Nanobody variants against a Sphingomonas DUF2384 domain

A phenylalanine on one of the target's helices lay at the heart of the site, beside a run of alanines, with arginines and a lysine around the rim. The target was a DUF2384 domain-containing protein from an unclassified Sphingomonas, possibly a single domain of it.

Target sequence: MSNQALLRDFAPAALRAFWRIANRWKINEQQQMLVLGINDWAILQTWRSGDVEYLPNETTIRLSHVFGIFKAINTLLRKPGAADDWLWKSNEAPFLSGQSAMQKMLSGRLGDLEEVRRYLDSELGS

Starting nanobody: EVQLVESGGGLVQAGGSLRLSCVASGITIDDIPMAWYRQPPGNERDWVATILFGDTDYADSVKGRFTVSRDNAKNTLYLQMNSLEPEDTATYYCWDIENKIWGQGTLVTVSS

Predicted complex (target, then binder):
């Protein structure tokens, strides 16, 4: 049996993981759309029902950053709730200039997700 | 390179239990979303369970009977299957969702 993932199973699997992260981060449906890079509420509802075979390429890239951010912050801050709290707190890091990492992640821009991920990966020593 | 190797399958009577293992190399599995899927003979694959850091989710058909866990020291994902039914007969695969890799699978046969 090949060890390659079946493409049509990826989208529902990735979204199942995302819904769990979104619940942890306490982001609402509009905020979830900003992270996923979609602007149609009906598409979000369809995806939440599990009726999704493929994700747009950009959404797939966005999810990779979300998973990387989740991994990195939960590795750095192991106390219950600390990772989630850190994401919402204002932050003096130069790239954030007093906004929170979550505010940047909710801009709707792919590059902002990537920048938060890159910052957290460097904190891990990657 | 990421490798996933499933084991622990076999023949078991209905009502019995079995524990599957998925040994990973090339990644630390407690840091990424992992899943169990199964493919019944002659049928499409079914999602079984997902785990992310210890947050677990299960298909309705296995809730209360199957449990996903991991051993960080052994970099191993487990699927504990209790109260097995003939409908659970399938080849079981573990998945690294982000890297889109699954193992070769392990066959579970549940006799009535």
């Amino acid at each position: 049996m090949s060890n390659q993932a079946l493409l049509r199973d990826f989208a529902p699997a990735a979204l199942r993981a995302f819904w769990r992260i979104a619940n942890r981060w306490k982001i609402n449906e509009q905020q979830q759309m900003l992270v996923l890079g979609i602007n149609d509420w009906a598409i979000l509802q369809t995806w939440r029902s599990g009726d999704v075979e493929y994700l747009p390429n950009e959404t797939t890239i966005r999810l990779s950053h979300v998973f990387g951010i989740f991994k990195a912050i939960n590795t750095l801050l192991r106390k219950p709730g600390a990772a989630d709290d850190w994401l919402w707190k204002s932050n003096e890091a130069p790239f954030l200039s007093g906004q929170s990492a979550m505010q940047k992640m909710l801009s709707g821009r792919l590059g902002d997700l990537e920048e938060v991920r890159r910052y957290l990966d460097s904190e891990l020593g990657s | 390179e990421v490798q996933l190797v499933e084991s622990g399958g076999g023949l078991v009577q209905a009502g019995g239990s079995l524990r599957l293992s998925c040994v990973a190399s090339g990644i630390t599995i407690d840091d990424i979303p992992m899943a169990w899927y199964r493919q019944p003979p002659g049928n499409e694959r079914d999602w079984v369970a997902t785990i992310l850091f210890g947050d677990t989710d299960y298909a309705d058909s296995v809730k209360g009977r199957f449990t996903v866990s991991r051993d960080n020291a052994k970099n191993t994902l487990y699927l504990q299957m209790n109260s097995l039914e003939p409908e659970d007969t399938a080849t079981y695969y573990c998945w690294d969702i982000e890297n889109k890799i699954w193992g070769q699978g392990t066959l579970v046969t549940v006799s009535s």

All structures and binding effects here were computed, and would need testing at the bench. Residues are numbered sequentially along each chain, without an antibody numbering scheme. Every change was made to the binder and judged against the incumbent, the best design up to then.

Variant 1. D31->N made no real difference to predicted binding. In CDR1, the aspartate had rested against target K71. The amide kept that contact, reached target N74 and hydrogen-bonded to target T75, while binder D30 paired with target R78. The extra contacts brought no net benefit, and the starting design stayed.

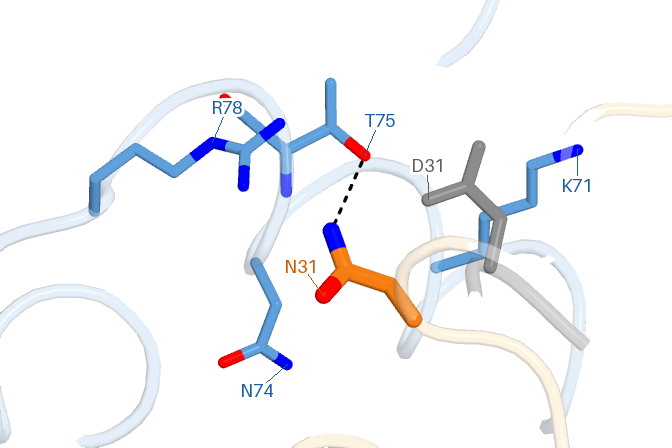
D31->N with target K71, N74, T75 and R78; in the close-ups, old side chains are gray, new ones orange and target residues blue. Throughout, dashed lines are the polar contacts of just the one model drawn; the description keeps to bonds found in a majority of the models.

Variant 2. L52->F weakened predicted affinity. The CDR2 leucine had sat against target I21 and F70, and with phenylalanine no reliable complex emerged. The ring was probably too bulky for the space.

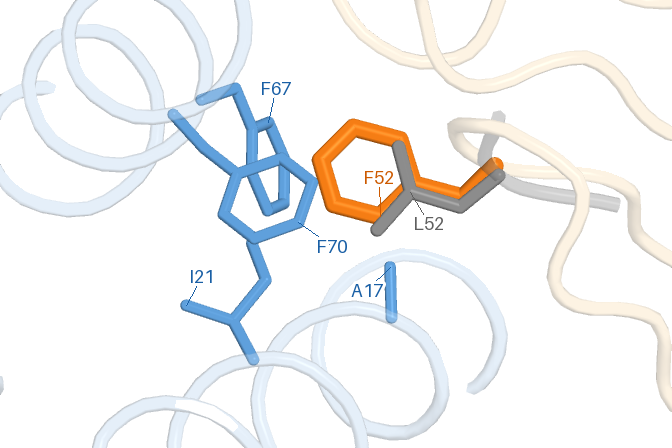
L52->F with target A17, I21, F67 and F70.

Variant 3. Once I32->E was introduced, the modelled interaction persisted much as before. The CDR1 isoleucine had only grazed target K71, whereas glutamate formed a salt bridge with it. Exposed charge pairs often barely repay the cost of shedding water, which may explain the tie. The change was not kept.

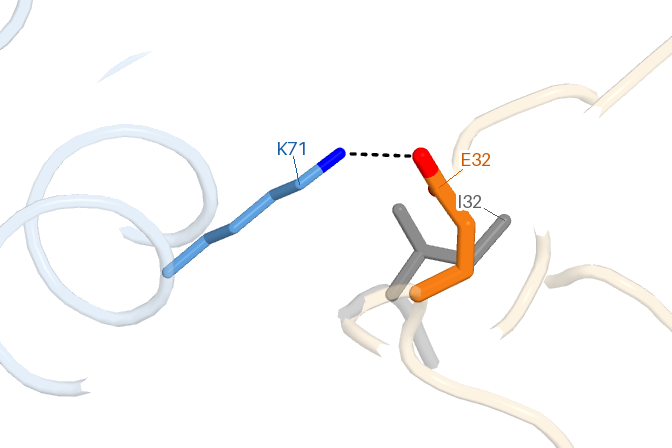
I32->E with target K71.

Variant 4. L52->F + W95->V brought a loss in predicted binding. Leucine's contacts with target I21 and F70 were at stake again, along with those of the CDR3 tryptophan with target D9 and F10. The binder could not be placed reliably. Since L52->F had done similar harm alone, the effect of valine remained unknown.

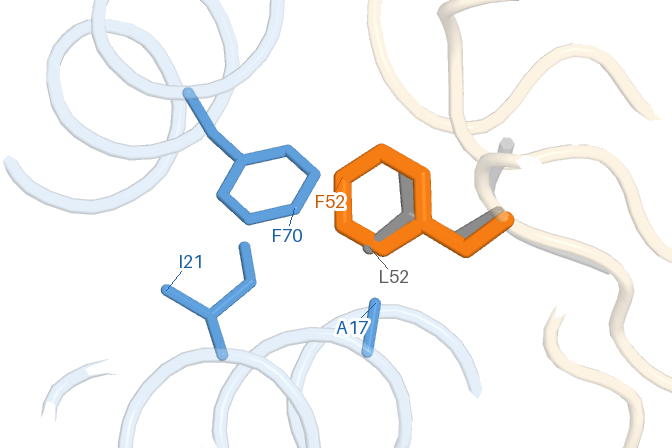
L52->F with target A17, I21 and F70.

Variant 5. I97->M sharply weakened predicted affinity. The CDR3 isoleucine had lain on target A13 and A14, and methionine gave no dependable binding arrangement. Both are hydrophobic, so the longer, more flexible shape was the likelier problem.

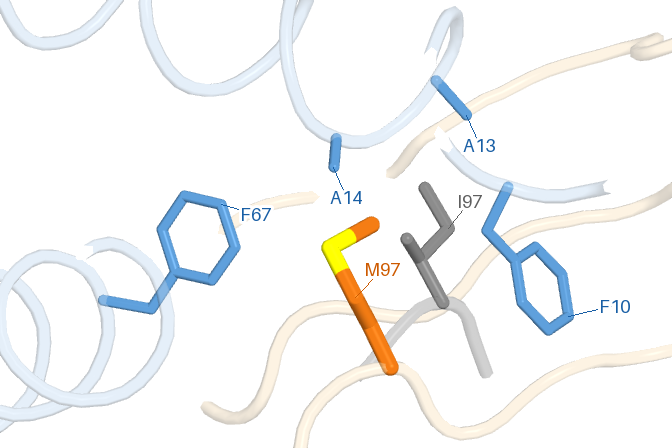
I97->M with target F10, A13, A14 and F67.

Variant 6. With D55->K + K100->G introduced, the modelled interaction weakened greatly, and its geometry became uncertain. D55 in CDR2 had formed a salt bridge with target R20, and K100 in CDR3 had leaned on target F10. Either putting a positive charge near the arginine or stripping away the lysine's chain could have been responsible.

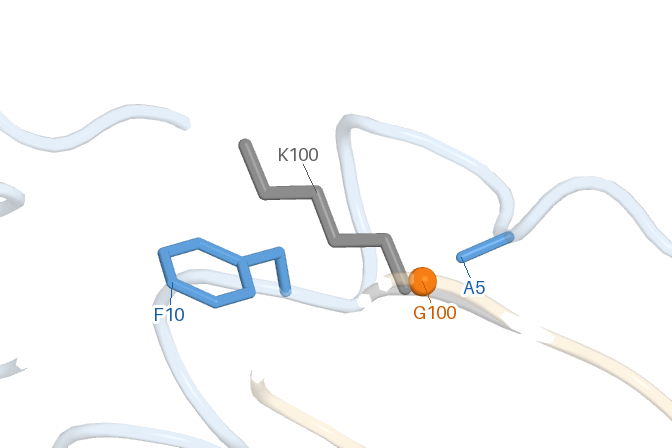
K100->G with target A5 and F10, the variant overlaid on the earlier design's pose.

Variant 7. L52->R + T56->W caused a large predicted loss and left no trustworthy complex. Arginine put a long, charged chain where leucine had met target I21 and F70. Tryptophan added bulk where the backbone of CDR2 residue T56 had hydrogen-bonded to target R20. Crowding or charge repulsion was plausible, but the changes were not separated.

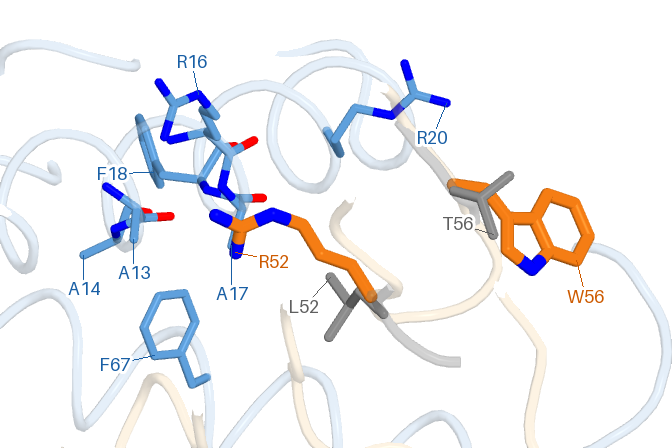
L52->R + T56->W with target A13, R16, A17, F18, R20 and F67, overlaid on the earlier design's pose.

Variant 8. E98->F cut predicted affinity steeply. The CDR3 glutamate had hydrogen-bonded to target S64 while lying against target F67. With phenylalanine the complex was poorly defined, suggesting that an aromatic neighbour for F67 could not replace a slimmer, charged one.

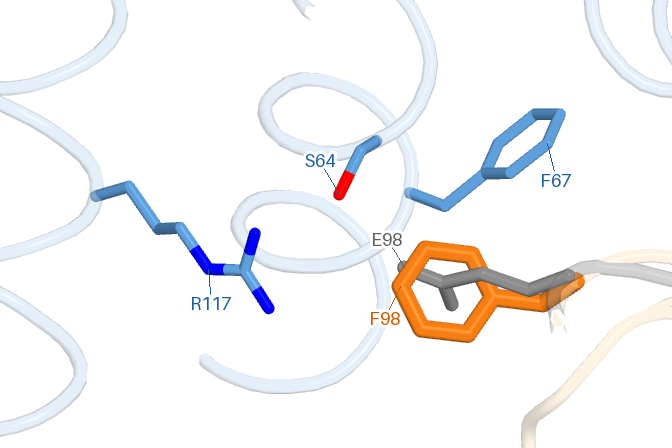
E98->F with target S64, F67 and R117.

Variant 9. Once D31->N + L52->T was introduced, the modelled interaction strengthened. N31 again reached target N74 and T75. Threonine traded leucine's contact with target F70 for one with R20, kept target I21, and binder P33 now touched target A17. As D31->N had been neutral alone, the smaller residue at 52 probably mattered most, perhaps by letting the loops sit closer. This pair became the incumbent.

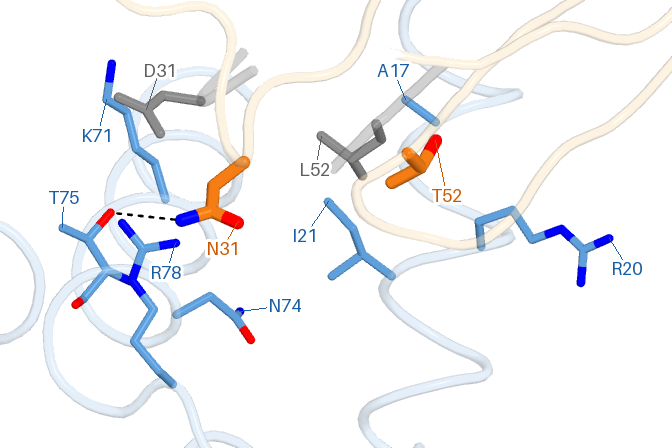
D31->N + L52->T with target A17, R20, I21, K71, N74, T75 and R78.

Variant 10. N31->D + F53->Y produced a large loss in predicted binding, with no credible placement of the binder. N31 had hydrogen-bonded to target T75, and F53 in CDR2 had rested on target R24 and F70. Aspartate had been tolerated at 31 before, so suspicion fell on the added hydroxyl at 53, though it was never tested alone.

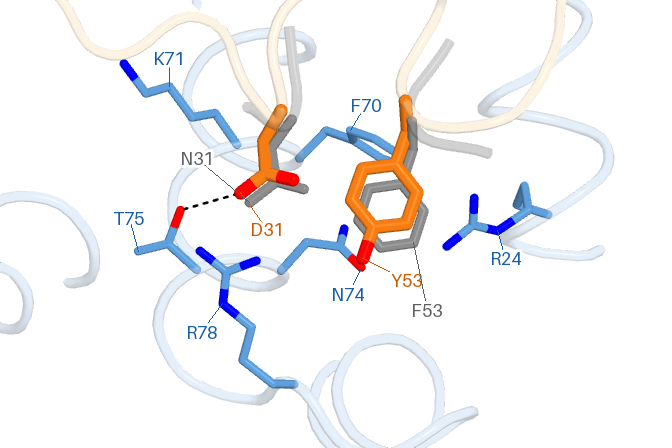
N31->D + F53->Y with target R24, F70, K71, N74, T75 and R78.

Variant 11. I32->A improved predicted affinity. Alanine touched target K71 just as isoleucine had. Elsewhere, binder N31 and framework Y37 gained hydrogen bonds to the backbone of target N74 and D9 respectively, while binder E98 let go of target S64. The benefit thus seemed indirect, possibly a resettling of CDR1. The change joined the incumbent.

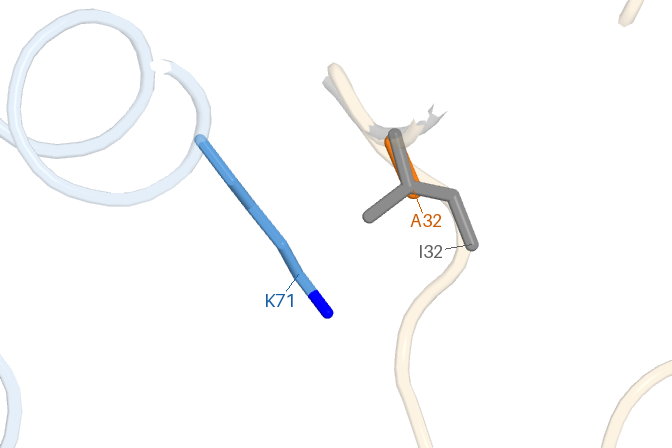
I32->A with target K71.

Variant 12. With I97->W in place, the modelled interaction became much weaker. Where isoleucine had covered target A13 and A14, the indole spread over target F10, A14, T60, L63, S64 and F67. However, the binder shifted, and its N31 lost hold of target N74 and T75. The large ring apparently found room at the expense of the wider fit.

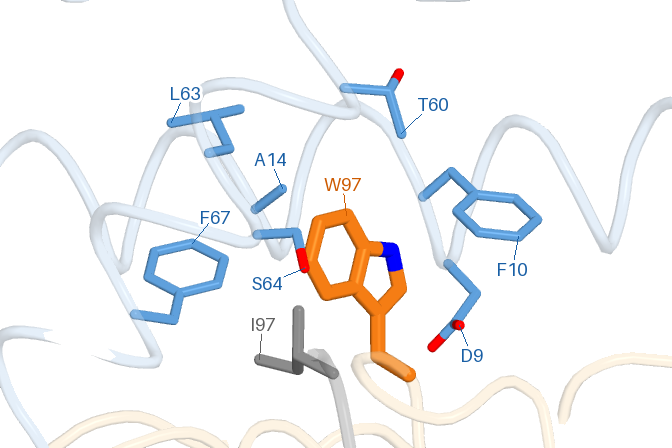
I97->W with target D9, F10, A14, T60, L63, S64 and F67.

Variant 13. F53->A + D57->Y resulted in a large predicted loss, and the binding mode could not be resolved. Alanine removed the ring that had met target R24, F70 and N74. Tyrosine removed the CDR2 carboxylate paired with target R20. Either loss might have sufficed.

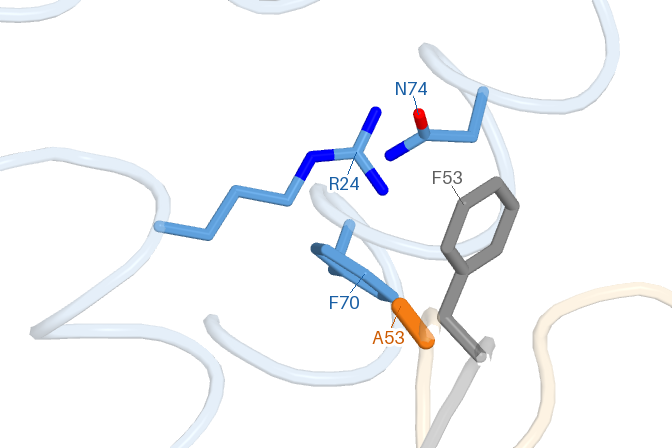
F53->A with target R24, F70 and N74, overlaid on the earlier design's pose.

Variant 14. P33->R lowered predicted affinity drastically and yielded no convincing complex. The CDR1 proline had nestled against target A17 and F67. A long cation probably suited this tight, nonpolar spot poorly, and the loop also lost proline's stiffness.

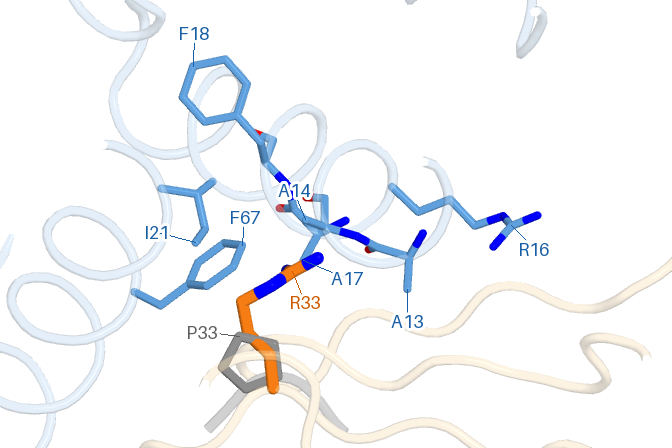
P33->R with target A13, R16, A17, F18, I21 and F67, overlaid on the earlier design's pose.

Variant 15. Once T52->Y + E98->I was introduced, the modelled interaction weakened greatly. Tyrosine stayed on target A17 and R20 but swapped I21 for R16. Isoleucine touched target F67 and K71 but could not keep the salt bridge that glutamate had by then formed with target R117. Both changes echoed earlier losses, from bulk at 52 and removal of the charge at 98, so neither could be singled out.

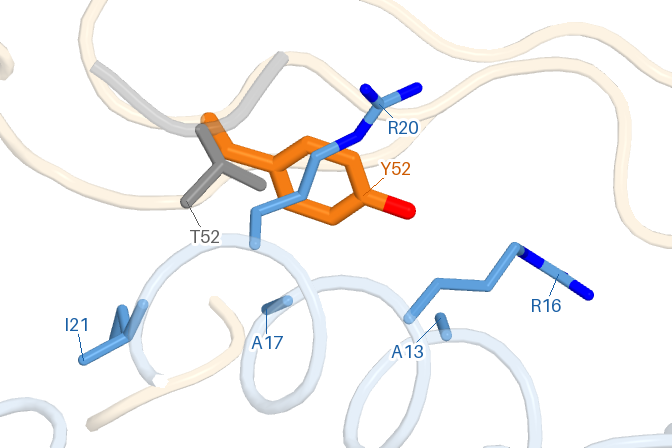
T52->Y with target A13, R16, A17, R20 and I21.

Variant 16. I97->L gave a large gain in predicted binding. Isoleucine had met target A13 and A14, whereas leucine kept A13 and reached target F10 and F67. In the binder's framework, Y37 gained a hydrogen bond to the backbone of target A13, and W47 settled on target P12 and A13. Branching one carbon farther out seemed to fill the space between the phenylalanines without tryptophan's bulk or methionine's floppiness. This became the incumbent.

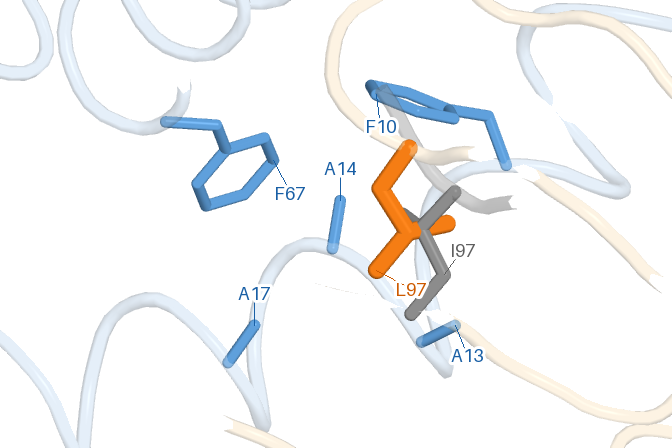
I97->L with target F10, A13, A14, A17 and F67.

Variant 17. W95->F left predicted affinity about as it was. Tryptophan had covered target L6, D9 and F10, while the smaller ring held only F10. Binder W102 picked up target D9, which may have compensated. The incumbent retained its tryptophan.

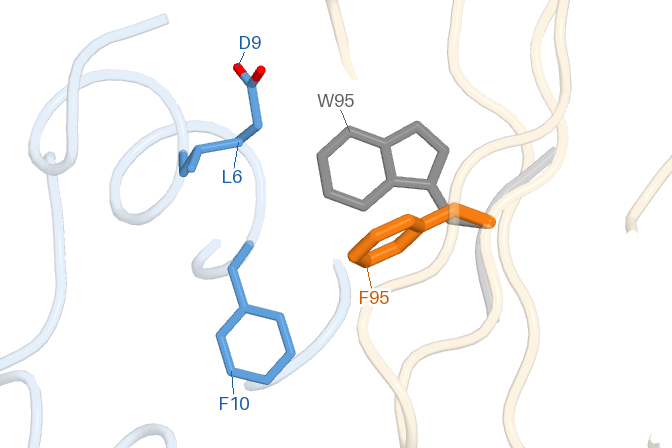
W95->F with target L6, D9 and F10.

Variant 18. With L97->I + E98->Y introduced, the modelled interaction fell off sharply. Isoleucine retreated from target F10 and F67 to A13 and A14. Tyrosine kept glutamate's packing against target F67, G68 and R117, but the salt bridge to R117 became a hydrogen bond, and the backbone bond to target S64 went. Undoing the leucine could have explained the loss by itself, leaving tyrosine's share unclear.

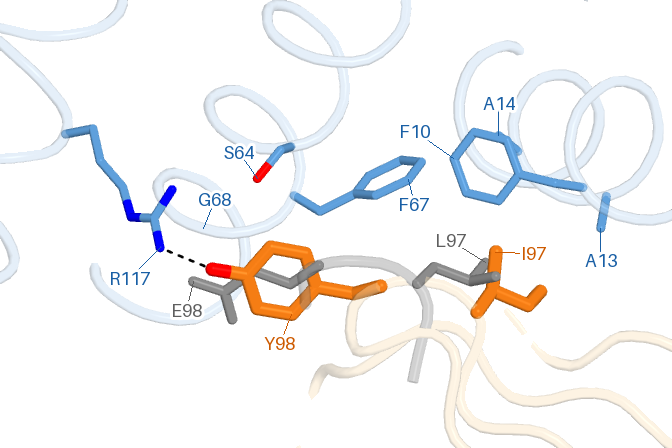
L97->I + E98->Y with target F10, A13, A14, S64, F67, G68 and R117.

Variant 19. D57->N led to a large loss in predicted binding, and the complex could no longer be modelled with confidence. The aspartate had formed a salt bridge with target R20. Asparagine is nearly the same size but neutral, which pointed to the charge as the important feature.

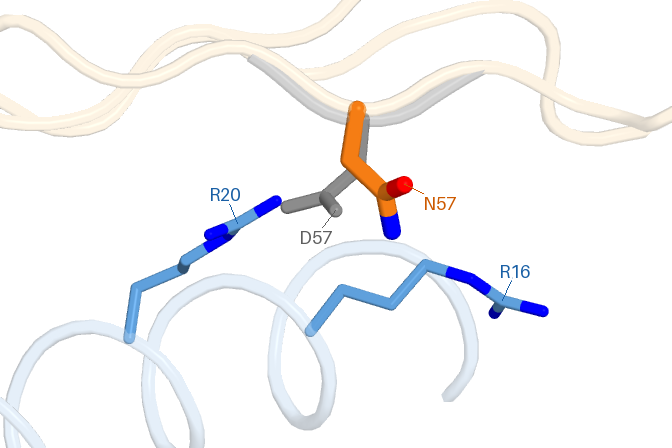
D57->N with target R16 and R20, overlaid on the earlier design's pose.

The best design overall was variant 16, carrying D31->N + I32->A + L52->T + I97->L. It was predicted to bind far better than the start, through a confidently modelled interface.

Final sequence: EVQLVESGGGLVQAGGSLRLSCVASGITIDNAPMAWYRQPPGNERDWVATITFGDTDYADSVKGRFTVSRDNAKNTLYLQMNSLEPEDTATYYCWDLENKIWGQGTLVTVSS

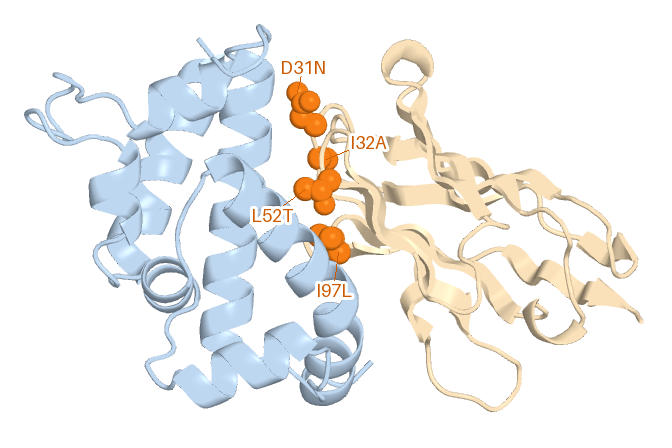
The whole final complex, with the target pale blue, the binder pale orange and side chains that differ from the start as orange spheres.

For this target, the predictions favored a closely fitted nonpolar core. That meant leucine at binder position 97 against target F10, A13 and F67, proline at 33 against F67, and tryptophan or phenylalanine at 95 over F10, with framework Y37 and W47 lying along the same target helix. Compact residues were preferred at 32 and 52, alanine and threonine respectively, while binder F53 remained on target R24, F70 and N74.

At the rim, the predictions favored acids facing the target's arginines, most clearly binder D57 with R20 and E98 with R117. Binder D55 and D30 also paired with target R24 and R78, though neither was tested alone. The changes to avoid were large side chains at 52, arginine at 33, methionine or tryptophan at 97, and loss of the acids at 57 and 98. Additional contacts did not by themselves raise predicted affinity, and seemed to help only when the rest of the binder stayed well seated.